Designing a nanobody against a phage tail terminator protein

The target is a phage tail terminator family protein from Apilactobacillus, or possibly one domain of it. Its binding site is largely helical, with nonpolar side chains next to an acidic cluster and histidines on a nearby loop.

Target sequence: MFIKLILDELYRVFGANITIYRENVKEGFEEPSFFVPSPTLMSKSELGNKYKTNYSYQIIYFPHADHINDDIEDASMLFNYGFLNLGNYTVHNKNMTQSDNALVFTFDLYGLVIPKEDDIKMESLQDRS

Starting nanobody (VHH) sequence: QVQLQESGGGLVQAGGSLRLSCAAAGRTDSVNAMGWFRQAPGKEREFVGTMYLAVGLTYYADSVKGRFIISRDNAKNTVYLQMNSLKPEDTAVYYCAAKLGLGTPESYYQYWGQGTQVTVSS

This is the structural model for those sequences.
């Protein structure tokens, strides 16, 4: 599971004092914050006792309520200039759209190798500083 | 805890140049952006420009675009403000500031230096 690479890149690009949710929050997300849902499997093929996989990832940014458009513009620029590589993987097909006063950022990672018996999901992370 | 120290202020004639430095110490790995503000006597403090450190993206107030340039020395955790074509209205105390996340320029800058005086004579 490669979600840690994404979370680490978020902290690097946006700073260590950001709030990141991995799960939906019934009472809503604090603002500003990031939501990183589980990725979408695009394809999977066997490679011995492992899988070679391709995934589509989504990050949703909820801006500060007082400055929605300016915050989204800033976040868009940081995603565009910052998310180039995740470890040894190149980020592909970056796309950004604004929906309901949030920024939706999507991208693809190709060739992720996962052990057939080791499908560990990362737990949700919260900013603790 | 982030500590900021400005230096490089002084007296310069109109049309001249001056370079300010801001050295950062402490937990600098959490800093998202470092920026410059200024305050002239009897006026509100105003935004000058900022640099988002991870990607090197800069943003400037309209009043200084094309004249002021923000740069940095990654090895020294130092950000610079190169001020060119200085005018008497640039006279102010210049403050370095740091923020840890996204947000409005001034309200999200959590750490501030003590300021350094810049005086531009005609």
């Amino acid at each position: 599971m490669f979600i840690k690479l994404i979370l680490d890149e978020l902290y690097r690009v946006f700073g260590a004092n950001i709030t990141i949710y991995r799960e939906n929050v019934k009472e809503g997300f604090e603002e500003p914050s990031f939501f990183v849902p589980s990725p979408t499997l695009m394809s999977k093929s066997e490679l011995g006792n492992k899988y070679k996989t391709n995934y589509s990832y989504q990050i949703i940014y909820f801006p500060h309520a007082d400055h929605i458009n300016d915050d989204i513009e800033d976040a868009s620029m940081l995603f565009n200039y910052g998310f180039l590589n995740l470890g040894n993987y190149t980020v592909h097909n970056k796309n950004m759209t604004q929906s309901d006063n949030a920024l939706v950022f999507t991208f693809d990672l190709y060739g992720l190798v996962i052990p057939k018996e080791d499908d560990i999901k990362m737990e949700s992370l919260q900013d603790r500083s | 805890q982030v500590q900021l120290q400005e230096s490089g202020g002084g007296l310069v004639q109109a049309g001249g140049s001056l370079r300010l430095s801001c050295a950062a110490a402490g937990r600098t790995d959490s800093v998202n952006a470092m920026g410059w503000f200024r305050q002239a006597p009897g006026k509100e403090r105003e935004f000058v420009g900022t640099m988002y450190l991870a990607v090197g993206l800069t943003y400037y107030a309209d009043s200084v675009k094309g004249r002021f340039i923000i740069s940095r020395d990654n090895a020294k955790n130092t950000v610079y403000l190169q001020m060119n074509s200085l005018k008497p209205e640039d006279t102010a105390v210049y403050y370095c500031a740091a923020k840890l996340g996204l947000g409005t320029p001034e309200s999200y800058y959590q750490y501030w230096g003590q300021g350094t005086q810049v005086t531009v004579s005609s």

Numbering runs sequentially along each chain, not by an antibody scheme. At the start, the binder's CDR1 loop places Asn32 against target Phe14. In CDR2, Tyr52, Ala54 and Leu57 between them meet target Arg12, Asp74, Met77 and Leu78. In CDR3, Leu100, Leu102 and Tyr108 reach target Phe14, Asn17, Tyr61 and His64.

Nothing here is measured in a laboratory: all structures and binding effects are computed predictions. Each variant is made from, and compared with, the best design so far, called the working design.

1. Q: Does Thr104→Ser, in CDR3, reduce the binder's affinity for the target? A: No, predicted affinity increases. Threonine only grazes target Asp71, whereas serine rests against target Asp70. Elsewhere, the backbones of binder Asp29 and Gly103 gain hydrogen bonds to target Ala16 and Asp74, respectively. Binder Leu102 also reaches that aspartate, while binder Tyr108 lets go of target His64. The benefit may come from this wider resettling. Ser104 enters the working design.

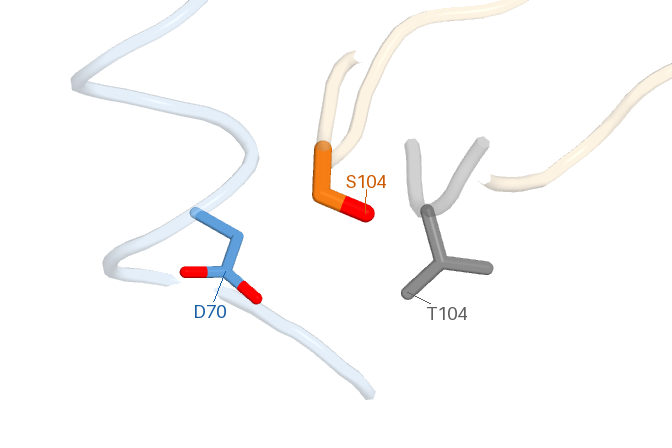
Thr104→Ser near target Asp70, with the old binder laid onto the new pose, the old side chain gray, the new one orange and the target's residues blue. These views use one predicted model apiece and draw its polar contacts as dashes; a bond that most other predictions lack is treated as absent in the text.

2. Q: Evaluate Leu102→Ile in CDR3: better binder, worse binder, or equivalent? A: A worse binder, by prediction. Leucine nestles among target Phe14, Tyr61, Asp71, Asp74 and Ala75, and its backbone hydrogen-bonds to target His67. Isoleucine keeps only the aromatic partners, and binder Asp29 loses its bond to target Ala16. The two side chains are similarly hydrophobic, so branching closer to the backbone probably spoils the fit. Leu102 stays.

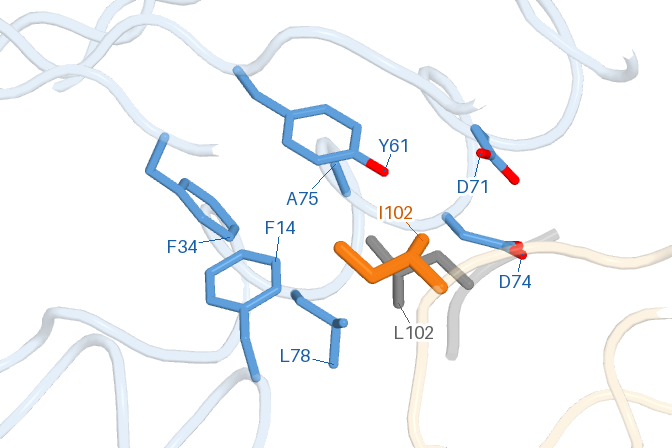
Leu102→Ile among target Phe14, Phe34, Tyr61, Asp71, Asp74, Ala75 and Leu78.

3. Q: Briefly, what does Leu57→Tyr in CDR2 do to binding? A: It has essentially no predicted effect. Both side chains lie against target Met77 and Tyr81. This surface seems to accept an aliphatic chain or an aromatic ring, and the larger residue finds no new partner. The working design keeps Leu57.

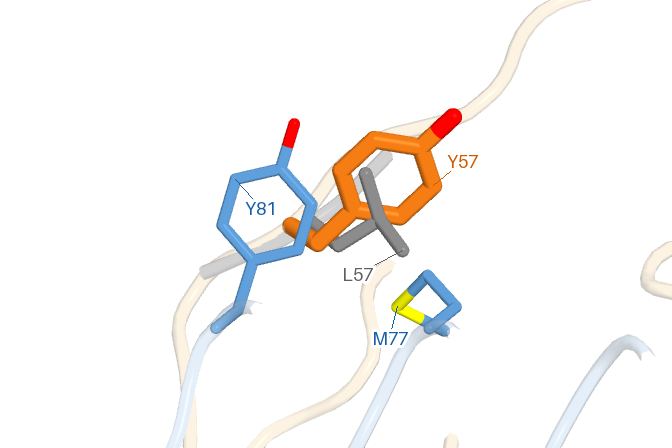
Leu57→Tyr beside target Met77 and Tyr81.

4. Q: Which direction does binding move with Gly103→Ser in CDR3? A: Sharply downward, in the prediction. Glycine's backbone hydrogen-bonds to target Asp74. The serine variant cannot be placed reliably on the target, so its contacts are unknown. Glycine takes little room and allows backbone angles that other residues resist, and either property could matter here. Gly103 stays.

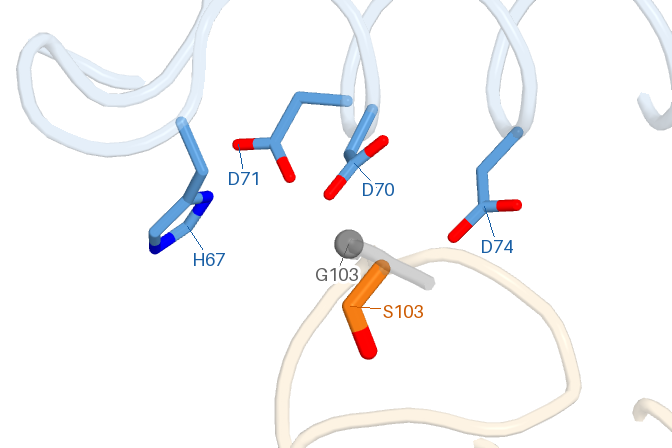
Gly103→Ser with target His67, Asp70, Asp71 and Asp74.

5. Q: Will Tyr59→Asp in CDR2 let the binder engage the target more strongly? A: No, it is expected to engage less strongly. Tyrosine just brushes target Met77, and aspartate finds no lasting partner. Binder Asp29 also loses its backbone bond to target Ala16, and binder Tyr52 no longer presses against target Asp74. The ring may support its neighbours, or added negative charge may be unwelcome near an acidic helix. Tyr59 is retained.

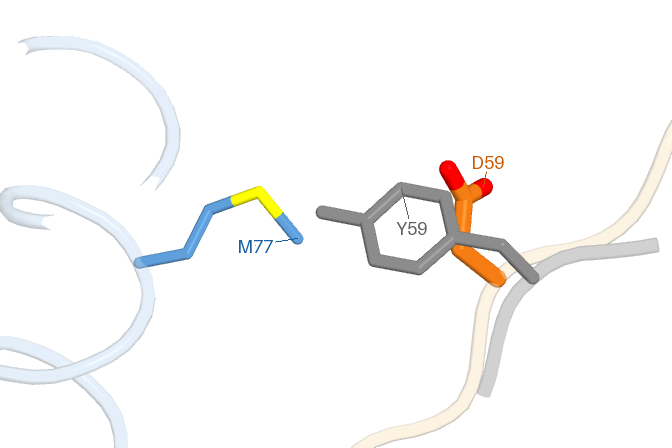
Tyr59→Asp near target Met77.

6. Q: Does Tyr52→Lys in CDR2 reduce the binder's affinity? A: No, computed affinity seems steady. Tyrosine hydrogen-bonds to target Asp74 and leans on both it and target Leu78. Lysine keeps the leucine contact and forms a salt bridge with the aspartate, but binder Lys99 loses its own bridge to that residue. Trading one ion pair for another may explain the even result. Tyr52 stays.

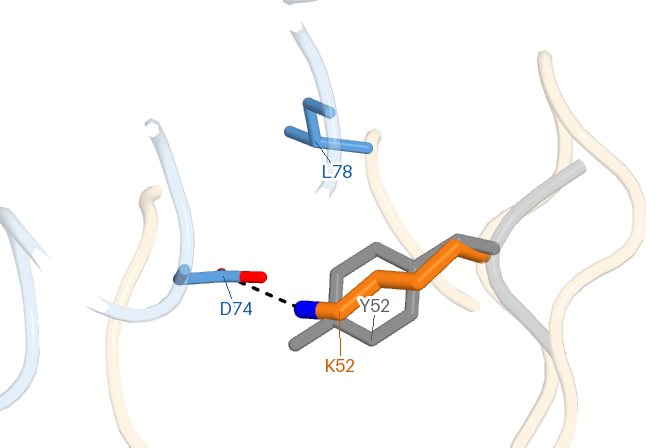
Tyr52→Lys with target Asp74 and Leu78.

7. Q: Evaluate Ser104→Asn in CDR3: better binder, worse binder, or equivalent? A: A far worse binder, as modelled. Serine sits against target Asp70, while asparagine yields no dependable bound structure. Both are neutral and polar, yet they are not interchangeable here, and there are no new contacts to show why. The working design keeps Ser104.

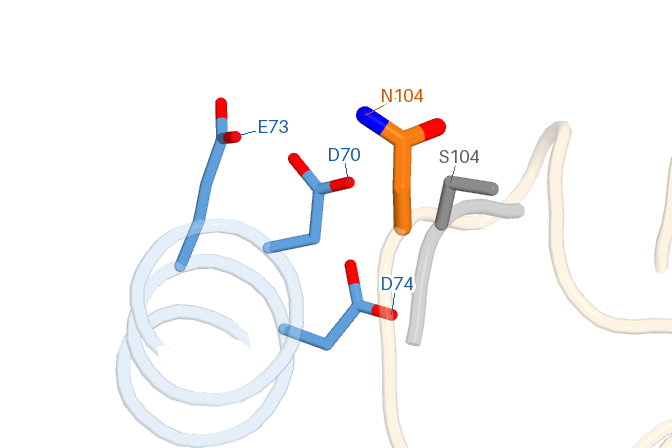
Ser104→Asn with target Asp70, Glu73 and Asp74.

8. Q: Briefly, how does Tyr108→Phe in CDR3 affect binding? A: It impairs predicted binding. Tyrosine rests on target His67, and phenylalanine, which lacks the hydroxyl, keeps that contact and adds target His64. However, binder Leu102 trades target Asp74 and Ala75 for Phe34, and binder Lys99 loses its salt bridge to target Asp74. The cost may therefore be indirect, arising from a shift in the loop. Tyr108 stays.

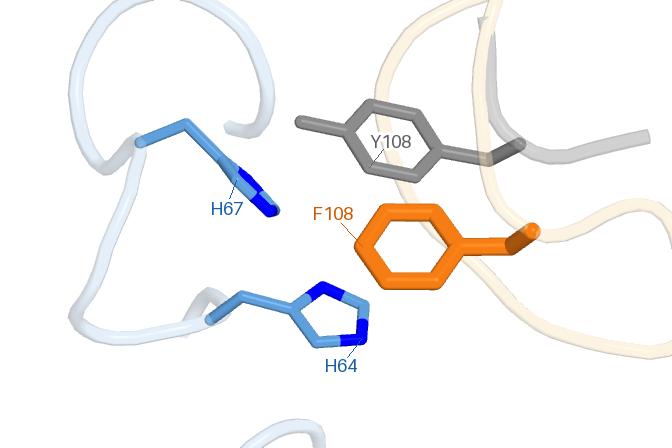
Tyr108→Phe beside target His64 and His67.

9. Q: Which direction does binding move with Ser104→Asp in CDR3? A: Predicted binding moves steeply downward. Serine's contact is with target Asp70, and the aspartate variant has no trustworthy placement. Repulsion from target Asp70, Glu73 and Asp74 is plausible. Still, neutral asparagine also fares very badly, so charge is unlikely to be the whole explanation. This substitution is not kept.

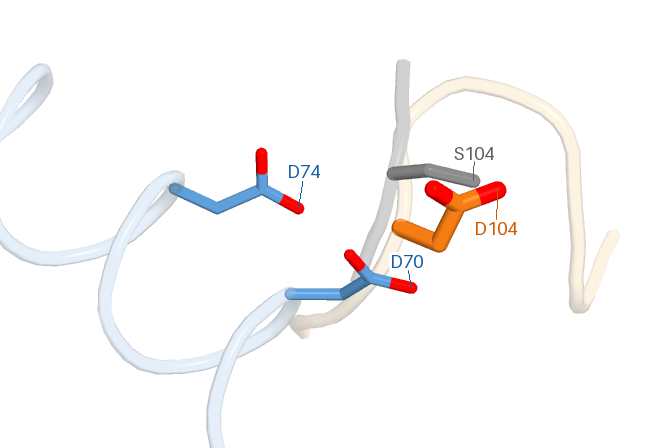
Ser104→Asp near target Asp70 and Asp74.

10. Q: Will Leu102→Arg in CDR3 let the binder engage the target more strongly? A: No, far less strongly, according to the prediction. Leucine occupies a pocket lined partly by target Phe14, Tyr61 and Ala75, and with arginine no convincing complex emerges. Despite the aspartates nearby, a long, charged side chain probably suits this space poorly, given that even isoleucine fits less well. Leu102 remains.

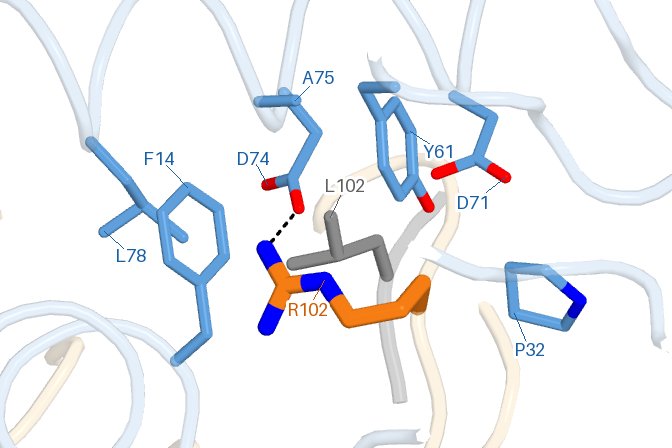
Leu102→Arg among target Phe14, Pro32, Tyr61, Asp71, Asp74, Ala75 and Leu78.

11. Q: Does Gly103→Leu in CDR3 reduce the binder's affinity? A: Yes, predicted affinity drops greatly. Glycine brings the backbone within hydrogen-bonding reach of target Asp74, whereas leucine leaves the bound arrangement uncertain. A small polar residue and a larger nonpolar one both do badly, which suggests that the loop has trouble accommodating a side chain here. Gly103 is kept.

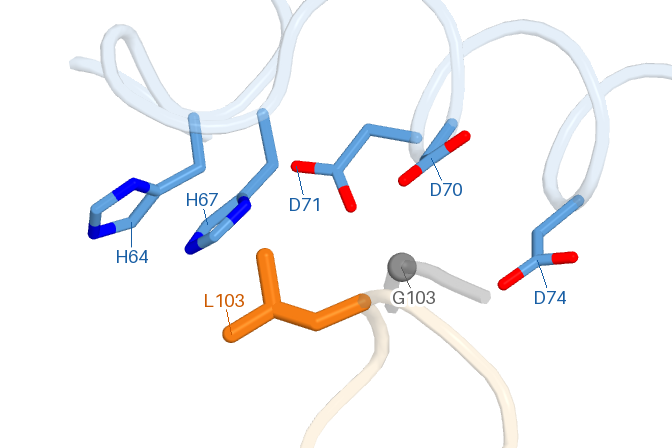
Gly103→Leu with target His64, His67, Asp70, Asp71 and Asp74.

12. Q: Evaluate Ser104→Arg in CDR3: better binder, worse binder, or equivalent? A: A better binder, by prediction. Arginine keeps serine's contact with target Asp70, lies along target Asp74, and forms salt bridges with both and with target Glu73. Its reach and positive charge appear well matched to this cluster. Binder Lys99 and Gly103 give up their bonds to target Asp74, while binder Leu100, Pro105 and Tyr108 gain contact with target Asn17, His67 and His64, respectively. Arg104 enters the working design.

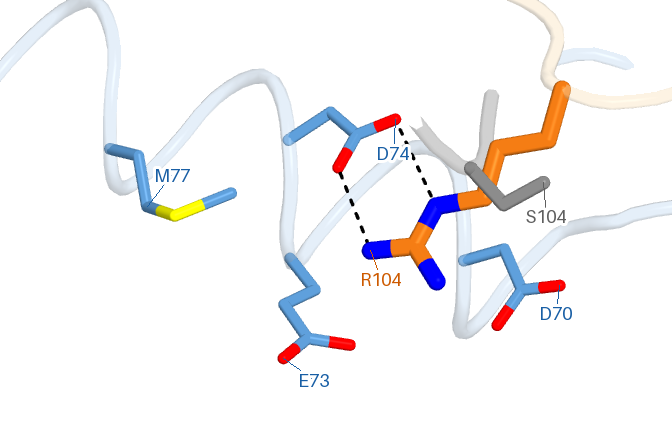
Ser104→Arg with target Asp70, Glu73, Asp74 and Met77.

13. Q: Briefly, what does Lys99→Arg in CDR3 do to binding? A: It is predicted to impair it. Lysine now has no persistent partner on the target, and arginine only skims target Asp74, which binder Arg104 already engages. Binder Tyr108 also loses a hydrogen bond to target His67. The bulkier group may disturb the loop, though these contacts do not settle the cause. Lys99 stays.

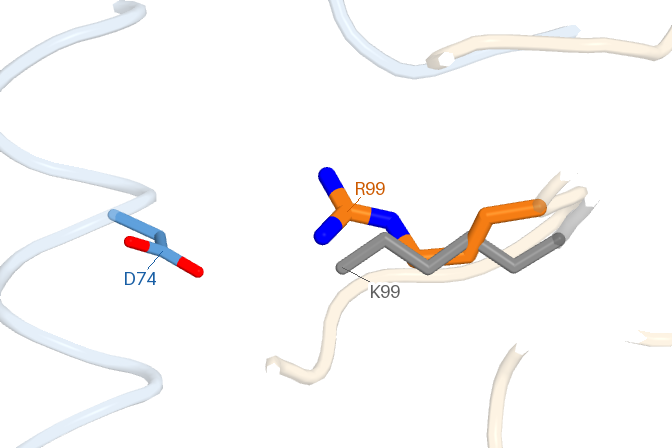
Lys99→Arg near target Asp74.

14. Q: Which direction does binding move with Asn32→Leu in CDR1? A: Strongly upward, as computed. Asparagine touches target Phe14 and hydrogen-bonds to its backbone; leucine keeps the contact without the bond. Binder Ala54 also settles against target Arg12, while binder Tyr52 loses its hydrogen bond and packing with target Asp74. A nonpolar partner for the phenylalanine may outweigh these losses, since it costs less to strip of water than an amide does. Leu32 joins the working design.

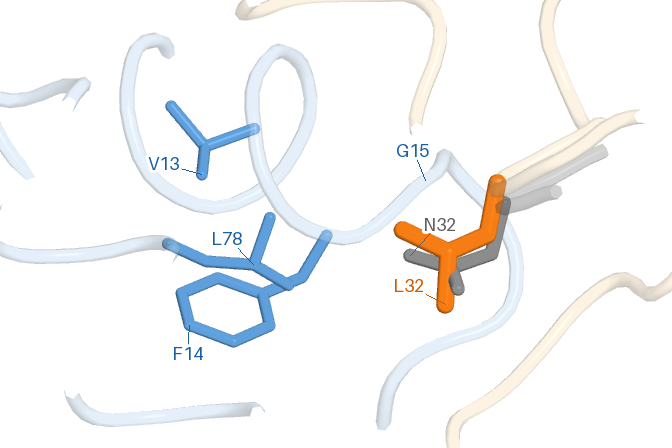
Asn32→Leu with target Val13, Phe14, Gly15 and Leu78.

15. Q: Will Tyr108→Arg in CDR3 let the binder engage the target more strongly? A: No, about as strongly, in the prediction. Tyrosine lies against target His64 and His67 and hydrogen-bonds to the latter, whereas arginine makes only glancing contact with target His67 and Asp71. Attraction to the acidic surface might compensate, but the contacts alone do not explain the tie. Tyr108 is retained.

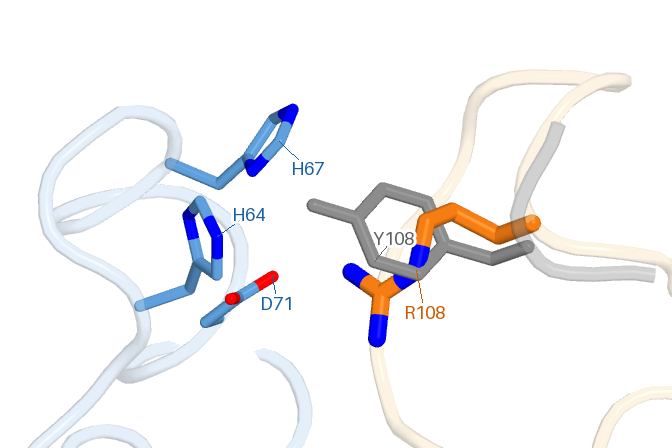
Tyr108→Arg near target His64, His67 and Asp71.

16. Q: Does Arg104→Gly in CDR3 reduce the binder's affinity? A: Yes, modelled affinity falls a long way. The salt bridges to target Asp70, Glu73 and Asp74 vanish, and glycine scarcely reaches target His64, His67 and Asp71. Binder Tyr108 also loses its hydrogen bond to target His67. This supports the inference that arginine anchors the loop to the acidic cluster. Arg104 stays.

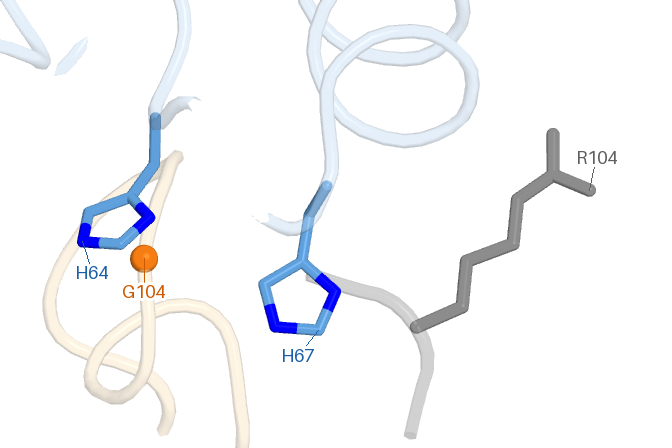
Arg104→Gly near target His64 and His67, with the old binder laid onto the new pose.

The best design overall is Asn32→Leu + Thr104→Arg, with position 104 reached by way of serine. It is predicted to bind far better than the starting nanobody, and its interface is modelled with confidence.

Final sequence: QVQLQESGGGLVQAGGSLRLSCAAAGRTDSVLAMGWFRQAPGKEREFVGTMYLAVGLTYYADSVKGRFIISRDNAKNTVYLQMNSLKPEDTAVYYCAAKLGLGRPESYYQYWGQGTQVTVSS

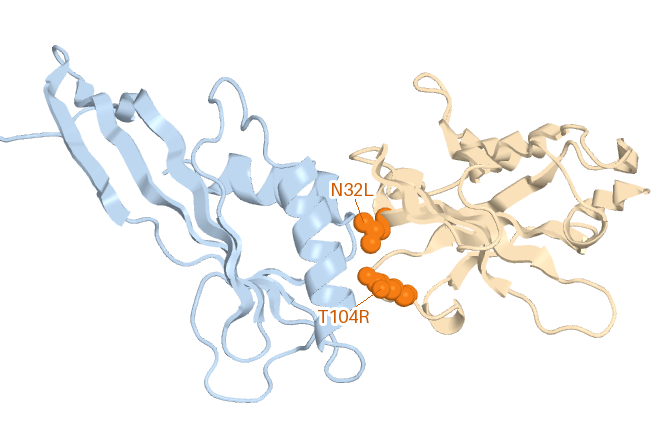
The whole final complex, with the target pale blue, the binder pale orange and the substituted side chains, Leu32 and Arg104, as orange spheres.

The predictions favor a binder that covers the target's nonpolar surface and reaches its acidic cluster with a well-placed positive charge. That means leucine at binder position 32 against target Phe14, leucine at binder position 102 among target Phe14, Tyr61 and Ala75, and arginine at binder position 104 facing target Asp70, Glu73 and Asp74. Glycine is preferred at binder position 103, although its alternatives are tried only alongside Ser104.

The binder's supporting positions allow more choice: leucine or tyrosine at 57 against target Met77 and Tyr81, tyrosine or lysine at 52 beside target Leu78, and tyrosine or arginine at 108 near target His67. Binder Ala54, Val55 and Leu100 also make contact, but their preferences are untested.

In the binder, the predictions argue against isoleucine or arginine at 102, serine or leucine at 103, and asparagine, aspartate or glycine at 104, as well as aspartate at 59, phenylalanine at 108 and arginine at 99. Even beside an acidic helix, added positive charge improves predicted binding only at binder position 104, where the side chain reaches across the cluster.